# Side-chain replacements in a minibinder for an acyl carrier protein

The target was the methoxymalonate biosynthesis acyl carrier protein from Actinomycetes.

Target sequence: MTDTVNGIGVSGPIAEFLRTRLGQDVPPDKDLFADGLVSSMFAMELVVHLESTFDIAITGSDLKMRNFRTIESMTALVIRLREEPGHD

Starting binder sequence: SNMSEEEIEEAELKDEIFEALVQLIHAIKEVIEIRASGDNSGRARRRIRELKREIKRVARKLERRLRELLDPEEIDEGMLKFLKLAYEIAQ

Computed backbone of the complex, before any changes:
Amino acid sequence: MTDTVNGIGVSGPIAEFLRTRLGQDVPPDKDLFADGLVSSMFAMELVVHLESTFDIAITGSDLKMRNFRTIESMTALVIRLREEPGHD
Amino acid sequence: SNMSEEEIEEAELKDEIFEALVQLIHAIKEVIEIRASGDNSGRARRRIRELKREIKRVARKLERRLRELLDPEEIDEGMLKFLKLAYEIAQ
């Protein structure tokens, strides 16, 4: 299994995007949809940001809210999509 | 313990709404990209027509799912403005 160290270059840019847009530091395990911290329009911006920043496509079954609830979940999603060989 | 049937259905509904929103932004982005590329070929025009049909279809689905939400206050103003924009682009 890939160690979590591979996510350092991923979680940082996500955290900075969130800090810039929300005006506060977001802990990596903070649920962005609880308490209304992130609107559905902002969630769409998150998806677009991830795709453009990391040069990935997020489609199909990956378009579930749970994959975007936290910096940790988004980091894991990005790592998986960048490192999947396309045939497993 | 187990979620009620109502809670499961609501969670699935919210996932469908999220998926539809992302499908719309992807289709709209592609229209914008084709136009920005300056490609005015018949192939490009045909692709834009296909994207407009998709945008209209997904926007109608999104609107339908929004009406099914148990709490209509979960529909924010930005989402409604985006839906209106999607319909305008699909014209």

All structures and effects on binding described here came from computation, and none was measured in an experiment.

## p.Lys14Val

Lys14, on the binder's first helix, only grazed the target's Met65 and was replaced with valine. The result was a predicted loss, and the starting design was kept. The variant could not be placed on the target with confidence, and so marginal a contact did little to explain why.

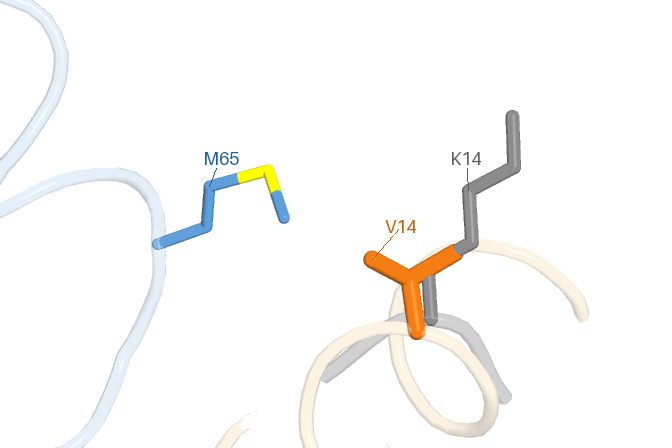
Close-up of p.Lys14Val beside target Met65, with the old side chain in gray, the new one in orange and the target in blue. Only one of the repeated predictions is pictured each time, with dashes for its possible hydrogen bonds; the discussion ignores those that don't recur across predictions.

## p.Asp15Ile

One residue along, isoleucine replaced the binder's Asp15, which lay against target Lys64 and hydrogen-bonded to the backbone of target Met65. This design was predicted to bind more weakly than the starting one. No reliable binding geometry emerged. An isoleucine side chain cannot form a hydrogen bond, so the replacement probably removed a useful polar anchor.

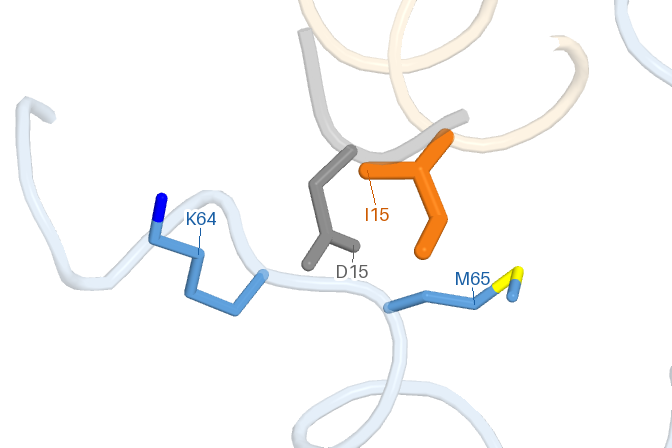
The p.Asp15Ile replacement with target residues Lys64 and Met65.

## p.Phe18Ile

Phe18, also on helix 1, rested against the target's Ala43, Leu63, Lys64, Met65 and Phe68. Exchanging it for isoleucine was predicted to weaken binding, and the change was dropped. The modelled complex was too uncertain to show new contacts. Isoleucine is still hydrophobic, but it is smaller and branches right next to the backbone, a shape that may have fitted this largely nonpolar patch poorly.

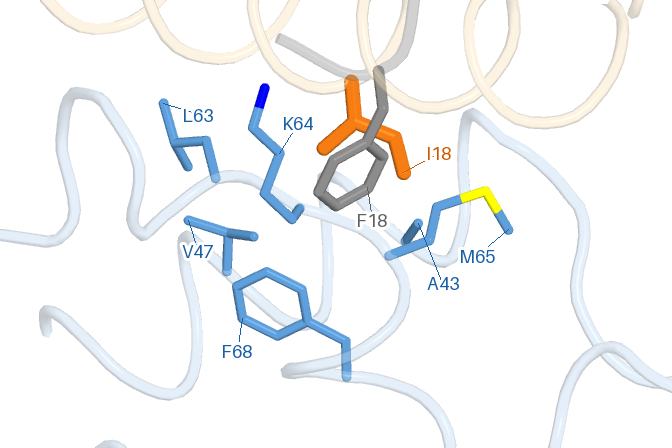
The p.Phe18Ile replacement among target residues Ala43, Val47, Leu63, Lys64, Met65 and Phe68.

## p.Gly78Leu

On the binder's third helix, leucine took the place of Gly78, which made only glancing contact with target Met41. A predicted loss followed, leaving the starting design in place. The variant had no well-defined position on the target. One possibility was that the proteins approached too closely here to admit a bulky side chain.

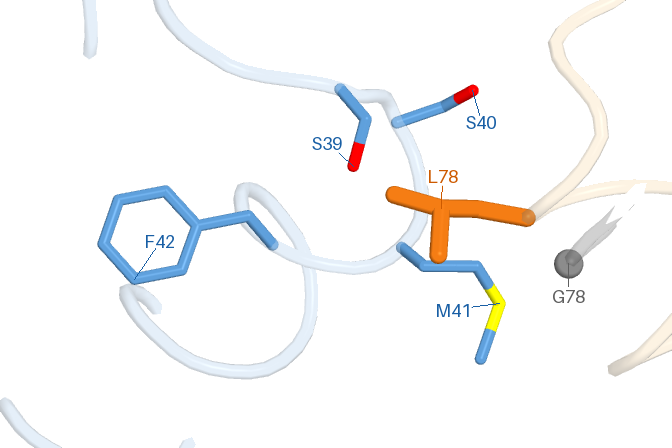
The p.Gly78Leu variant laid onto the earlier design's pose, with target Ser39, Ser40, Met41 and Phe42.

## p.Val22Trp

The binder's Val22 sat on helix 1 against target Val47 and Leu63. With tryptophan there, the design was predicted to bind more weakly and was set aside. It gave no trustworthy complex to inspect, but the large indole ring probably needed more room than those two aliphatic residues left.

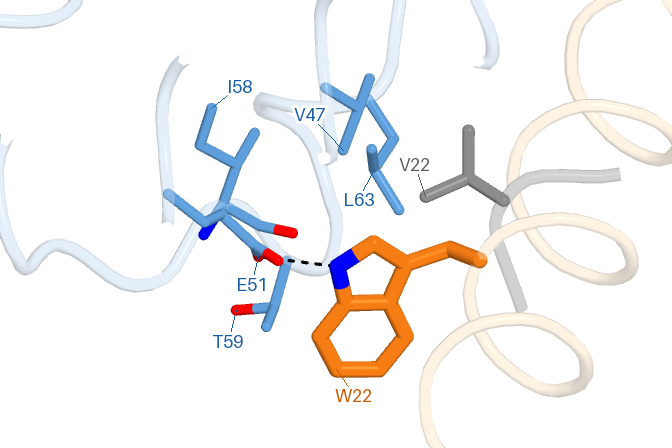
The p.Val22Trp replacement with target Val47, Glu51, Ile58, Thr59 and Leu63.

## p.Val22Leu/p.Lys29Ile

This design combined two replacements on helix 1. Leucine replaced Val22, the neighbor of target Val47 and Leu63, while isoleucine replaced Lys29, which just brushed target Val48 and Glu51. Together they were predicted to weaken binding, and neither was kept. The binder's placement became uncertain. Crowding at position 22 would be consistent with the tryptophan result, although the effects of the two replacements could not be separated.

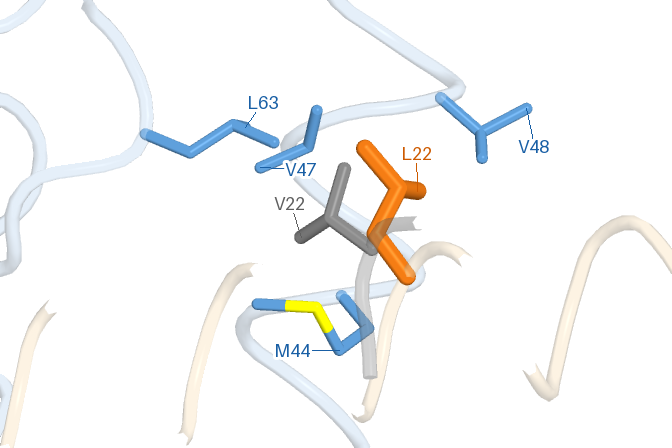
The p.Val22Leu replacement with target Met44, Val47, Val48 and Leu63.

## p.Phe18Met/p.His26Trp

Methionine replaced the binder's Phe18 in the patch around target Ala43, Leu63 and Phe68, and tryptophan replaced its His26, a helix 1 residue hydrogen-bonded to target Glu51. The pair brought a predicted loss relative to the starting design. With no dependable model of the complex, the cause remained open. Flexible methionine may have filled the patch less well, tryptophan may have disrupted the hydrogen bond, or both.

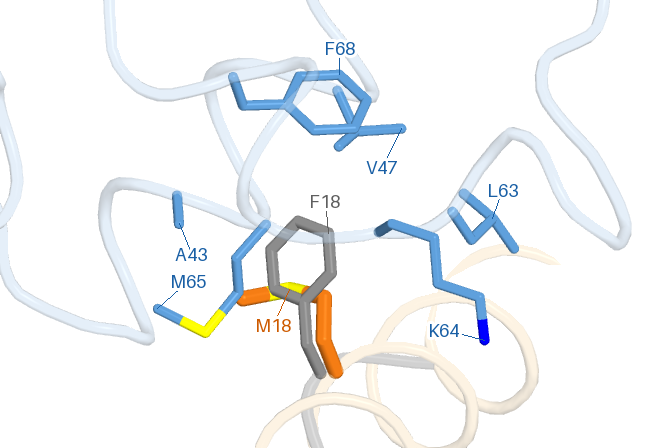
The p.Phe18Met replacement, with the variant laid onto the earlier design's pose, among target Ala43, Val47, Leu63, Lys64, Met65 and Phe68.

## p.Glu19Arg

Glu19 on the binder's first helix leaned against target Leu63 and was changed to arginine, reversing its charge. This was predicted to strengthen binding, and the variant became the best design so far. Arg19 still lay against Leu63, so the contacts alone did not explain the gain. Arginine's longer reach and its ability to donate hydrogen bonds may have suited this target loop better than a carboxylate did.

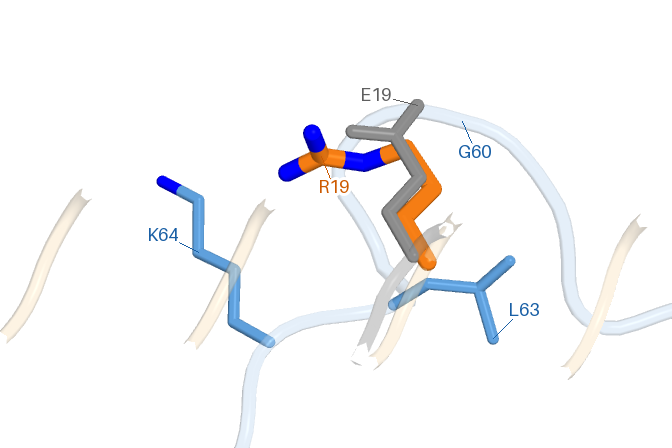
The p.Glu19Arg replacement beside target Gly60, Leu63 and Lys64.

## p.Ile25Asn

In the design carrying Arg19, Ile25 on helix 1 touched target Met44 and Val48. Replacing it with asparagine gave a predicted gain, and Asn25 was carried forward with Arg19. The new side chain kept the contact with Met44, gave up Val48 and showed no hydrogen bond to the target. Those contacts offered no clear reason for the improvement, though a smaller residue might have let the helix settle more comfortably.

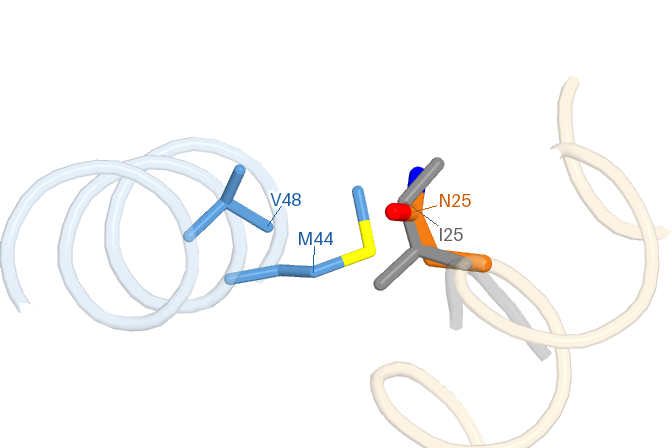
The p.Ile25Asn replacement with target Met44 and Val48.

## p.Arg19His/p.Asp76His

Histidine was introduced at two binder positions. In the best design so far, Arg19 both touched target Leu63 and hydrogen-bonded to its backbone, while the loop residue Asp76 skimmed target Ser39, Ser40 and Met41. The double replacement was predicted to bind far more weakly and was discarded. No convincing docked arrangement remained. Histidine, shorter than arginine and mostly neutral, may have missed the backbone bond at 19 or removed a useful charge at 76, but neither site could be blamed alone.

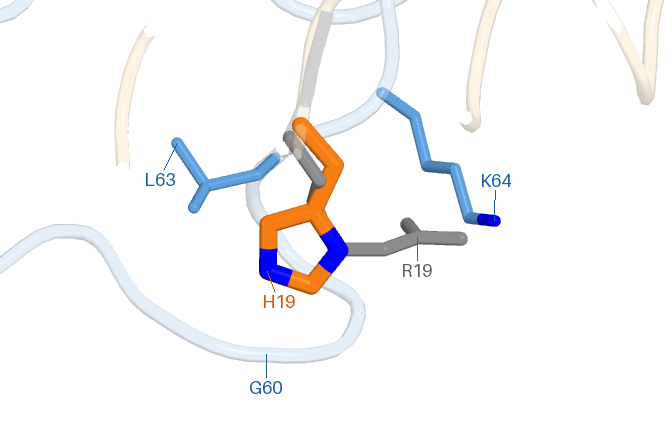
The p.Arg19His replacement beside target Gly60, Leu63 and Lys64.

## p.Val22Met

The binder's Val22, still in contact with target Val47 and Leu63, was changed to methionine. The outcome was a predicted loss, so valine stayed. Met22 retained both partners and also reached target Met44, which showed that a wider set of contacts need not make a better design. Taken with the tryptophan and leucine designs, this suggested a site that preferred a compact side chain.

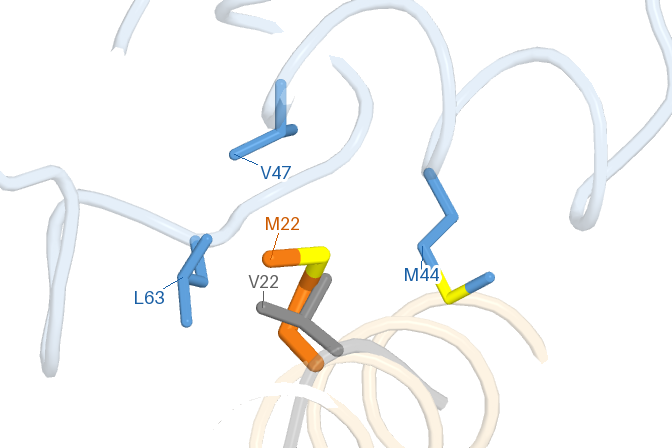
The p.Val22Met replacement with target Met44, Val47 and Leu63.

## p.Arg19Phe

Phenylalanine replaced the binder's Arg19, which lay along target Leu63 and donated a hydrogen bond to its backbone. The change was predicted to weaken binding and was not retained. Phe19 still touched Leu63, but its ring could not supply the hydrogen bond. Nonpolar contact alone therefore seemed to serve this position less well than a long side chain with a donor at its tip.

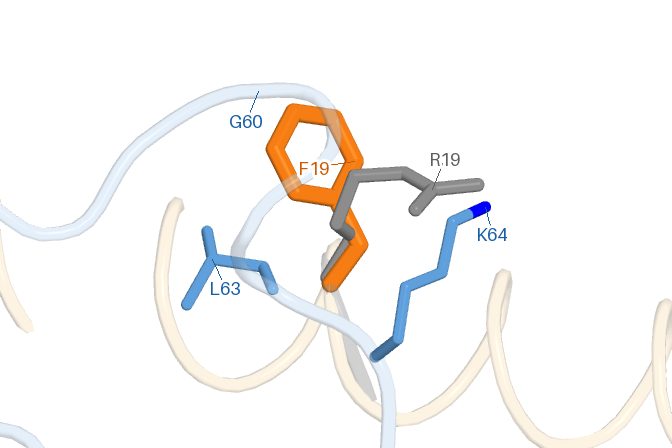
The p.Arg19Phe replacement with target Gly60, Leu63 and Lys64.

## p.Lys29Phe

Lys29, farther along the binder's first helix, had no persistent contact with the target in the best design so far. Substituting phenylalanine left predicted binding essentially unchanged, and lysine was kept. The ring found no lasting partner either, probably because the position lay too far out on the rim of the interface for added hydrophobic surface to help.

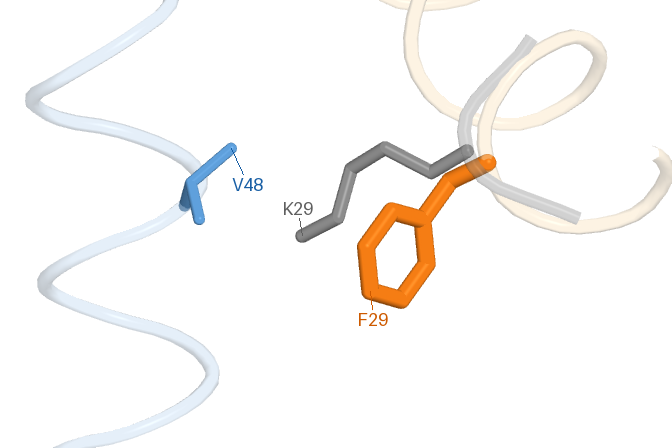
The p.Lys29Phe replacement with target Val48.

## p.Leu21Lys

Leu21 on helix 1, at this stage nestled against target Ser40 and Met41, was replaced with lysine. The predicted loss was large, and leucine remained. The binder no longer adopted a credible position on the target. A likely reason was the cost of burying a charged amino group, stripped of water and without an acidic partner, where a nonpolar side chain had been.

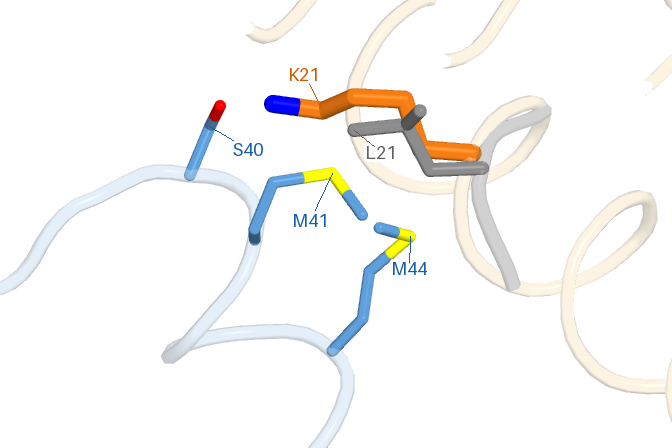
The p.Leu21Lys replacement among target Ser40, Met41 and Met44.

## p.Asp76Glu

The binder's loop residue Asp76, only fleetingly in touch with target Ser39, Ser40 and Met41, was lengthened to glutamate. This design was predicted to bind more tightly and became the best design so far. Glu76 lay against Ser39 and Ser40 and hydrogen-bonded to the backbone of Ser40 and Met41, as well as to the Ser40 side chain.

The extra methylene probably brought the carboxylate within reach of the start of a target helix, where free backbone amides favor a negative charge. Elsewhere, binder Arg19 gained a hydrogen bond to the backbone of target Gly60, and binder Leu21 lost its contact with target Ser40.

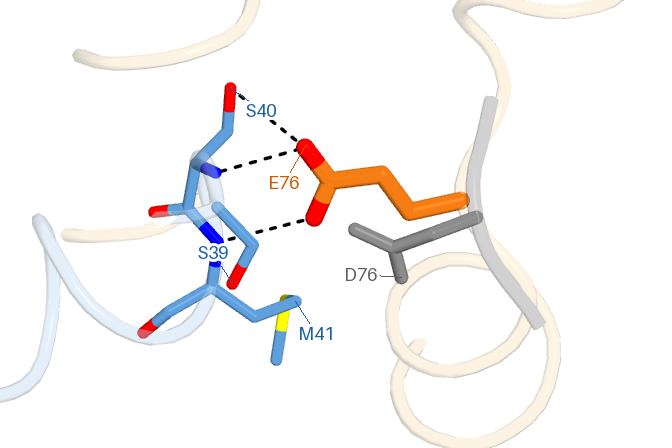
The p.Asp76Glu replacement beside target Ser39, Ser40 and Met41.

## p.Phe18Leu/p.Glu76Asp

Leucine replaced the binder's Phe18, then touching target Ala43, Val47, Leu63, Lys64, Met65 and Phe68. At the same time binder Glu76, with its hydrogen bonds to target Ser40 and Met41, reverted to aspartate. The combination gave a predicted gain, and both replacements were kept.

Leu18 held on to target Ala43, Leu63, Met65 and Phe68, lost Val47 and Lys64, and picked up Met44. Asp76 lacked the hydrogen bonds and merely grazed target Ser39 and Met41, while binder Leu21 gained contacts with target Ser40 and Met44. Only Leu18 distinguished this design from the one that p.Asp76Glu had already beaten, so leucine appeared beneficial alongside Asp76, perhaps by allowing a snugger fit. Unlike isoleucine, it branches farther from the backbone. Whether the reversion helped or hurt was unknown, since Leu18 was never paired with Glu76.

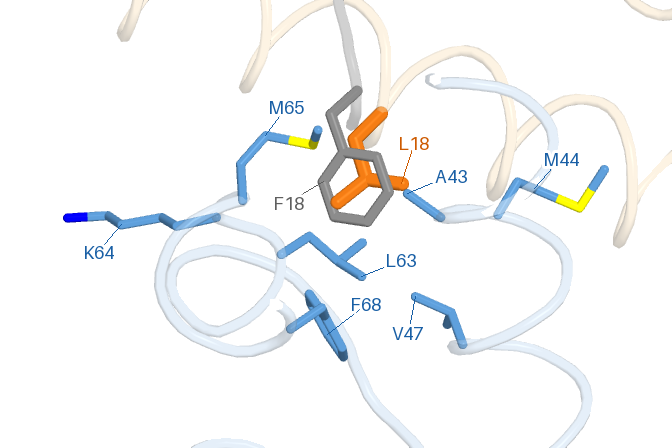
The p.Phe18Leu replacement among target Ala43, Met44, Val47, Leu63, Lys64, Met65 and Phe68.

## p.Phe18Leu/p.Glu19Arg/p.Ile25Asn

The best design overall carried these three replacements, all on helix 1. It formed a confidently modelled complex and was predicted to bind far more tightly than the starting design.

Final binder sequence: SNMSEEEIEEAELKDEILRALVQLNHAIKEVIEIRASGDNSGRARRRIRELKREIKRVARKLERRLRELLDPEEIDEGMLKFLKLAYEIAQ

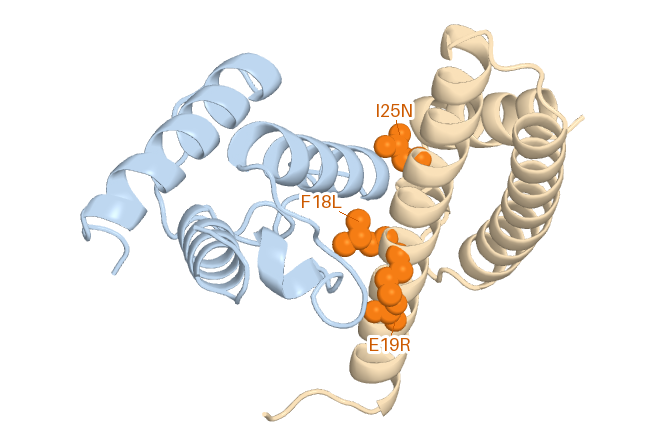
The whole final complex, with the target in pale blue, the binder in pale orange and the side chains that differ from the start as orange spheres.

## What the predictions favored for this target

The modelled interface rested mainly on the binder's first helix, and the predictions favored moderately sized aliphatic residues at its center. These were leucine at 18 in the patch around target Ala43, Leu63 and Phe68, leucine at 21 against target Ser40, Met41 and Met44, and valine at 22 against target Val47 and Leu63. From helix 3, Met79 touched target Met41 and Phe82 touched Met41 and Met44, although neither binder residue was varied.

Around that center, the favored binder residues were polar. Asp15 and Arg19 hydrogen-bonded to the target backbone at Met65 and Leu63, respectively, and His26, never replaced alone, bonded to target Glu51. Asparagine was preferred to isoleucine at 25, for unclear reasons. Every retained design had an acidic residue at 76, where glutamate beat aspartate in the presence of Phe18.

The predictions argued most strongly against lysine at binder position 21 and the paired histidines at 19 and 76. They also disfavored larger residues at 22, isoleucine at 15 or 18, phenylalanine at 19, valine at 14 and leucine at 78. Overall, they favored a closely fitted nonpolar center, bordered by side chains able to hydrogen-bond to the target's backbone, over added hydrophobic bulk.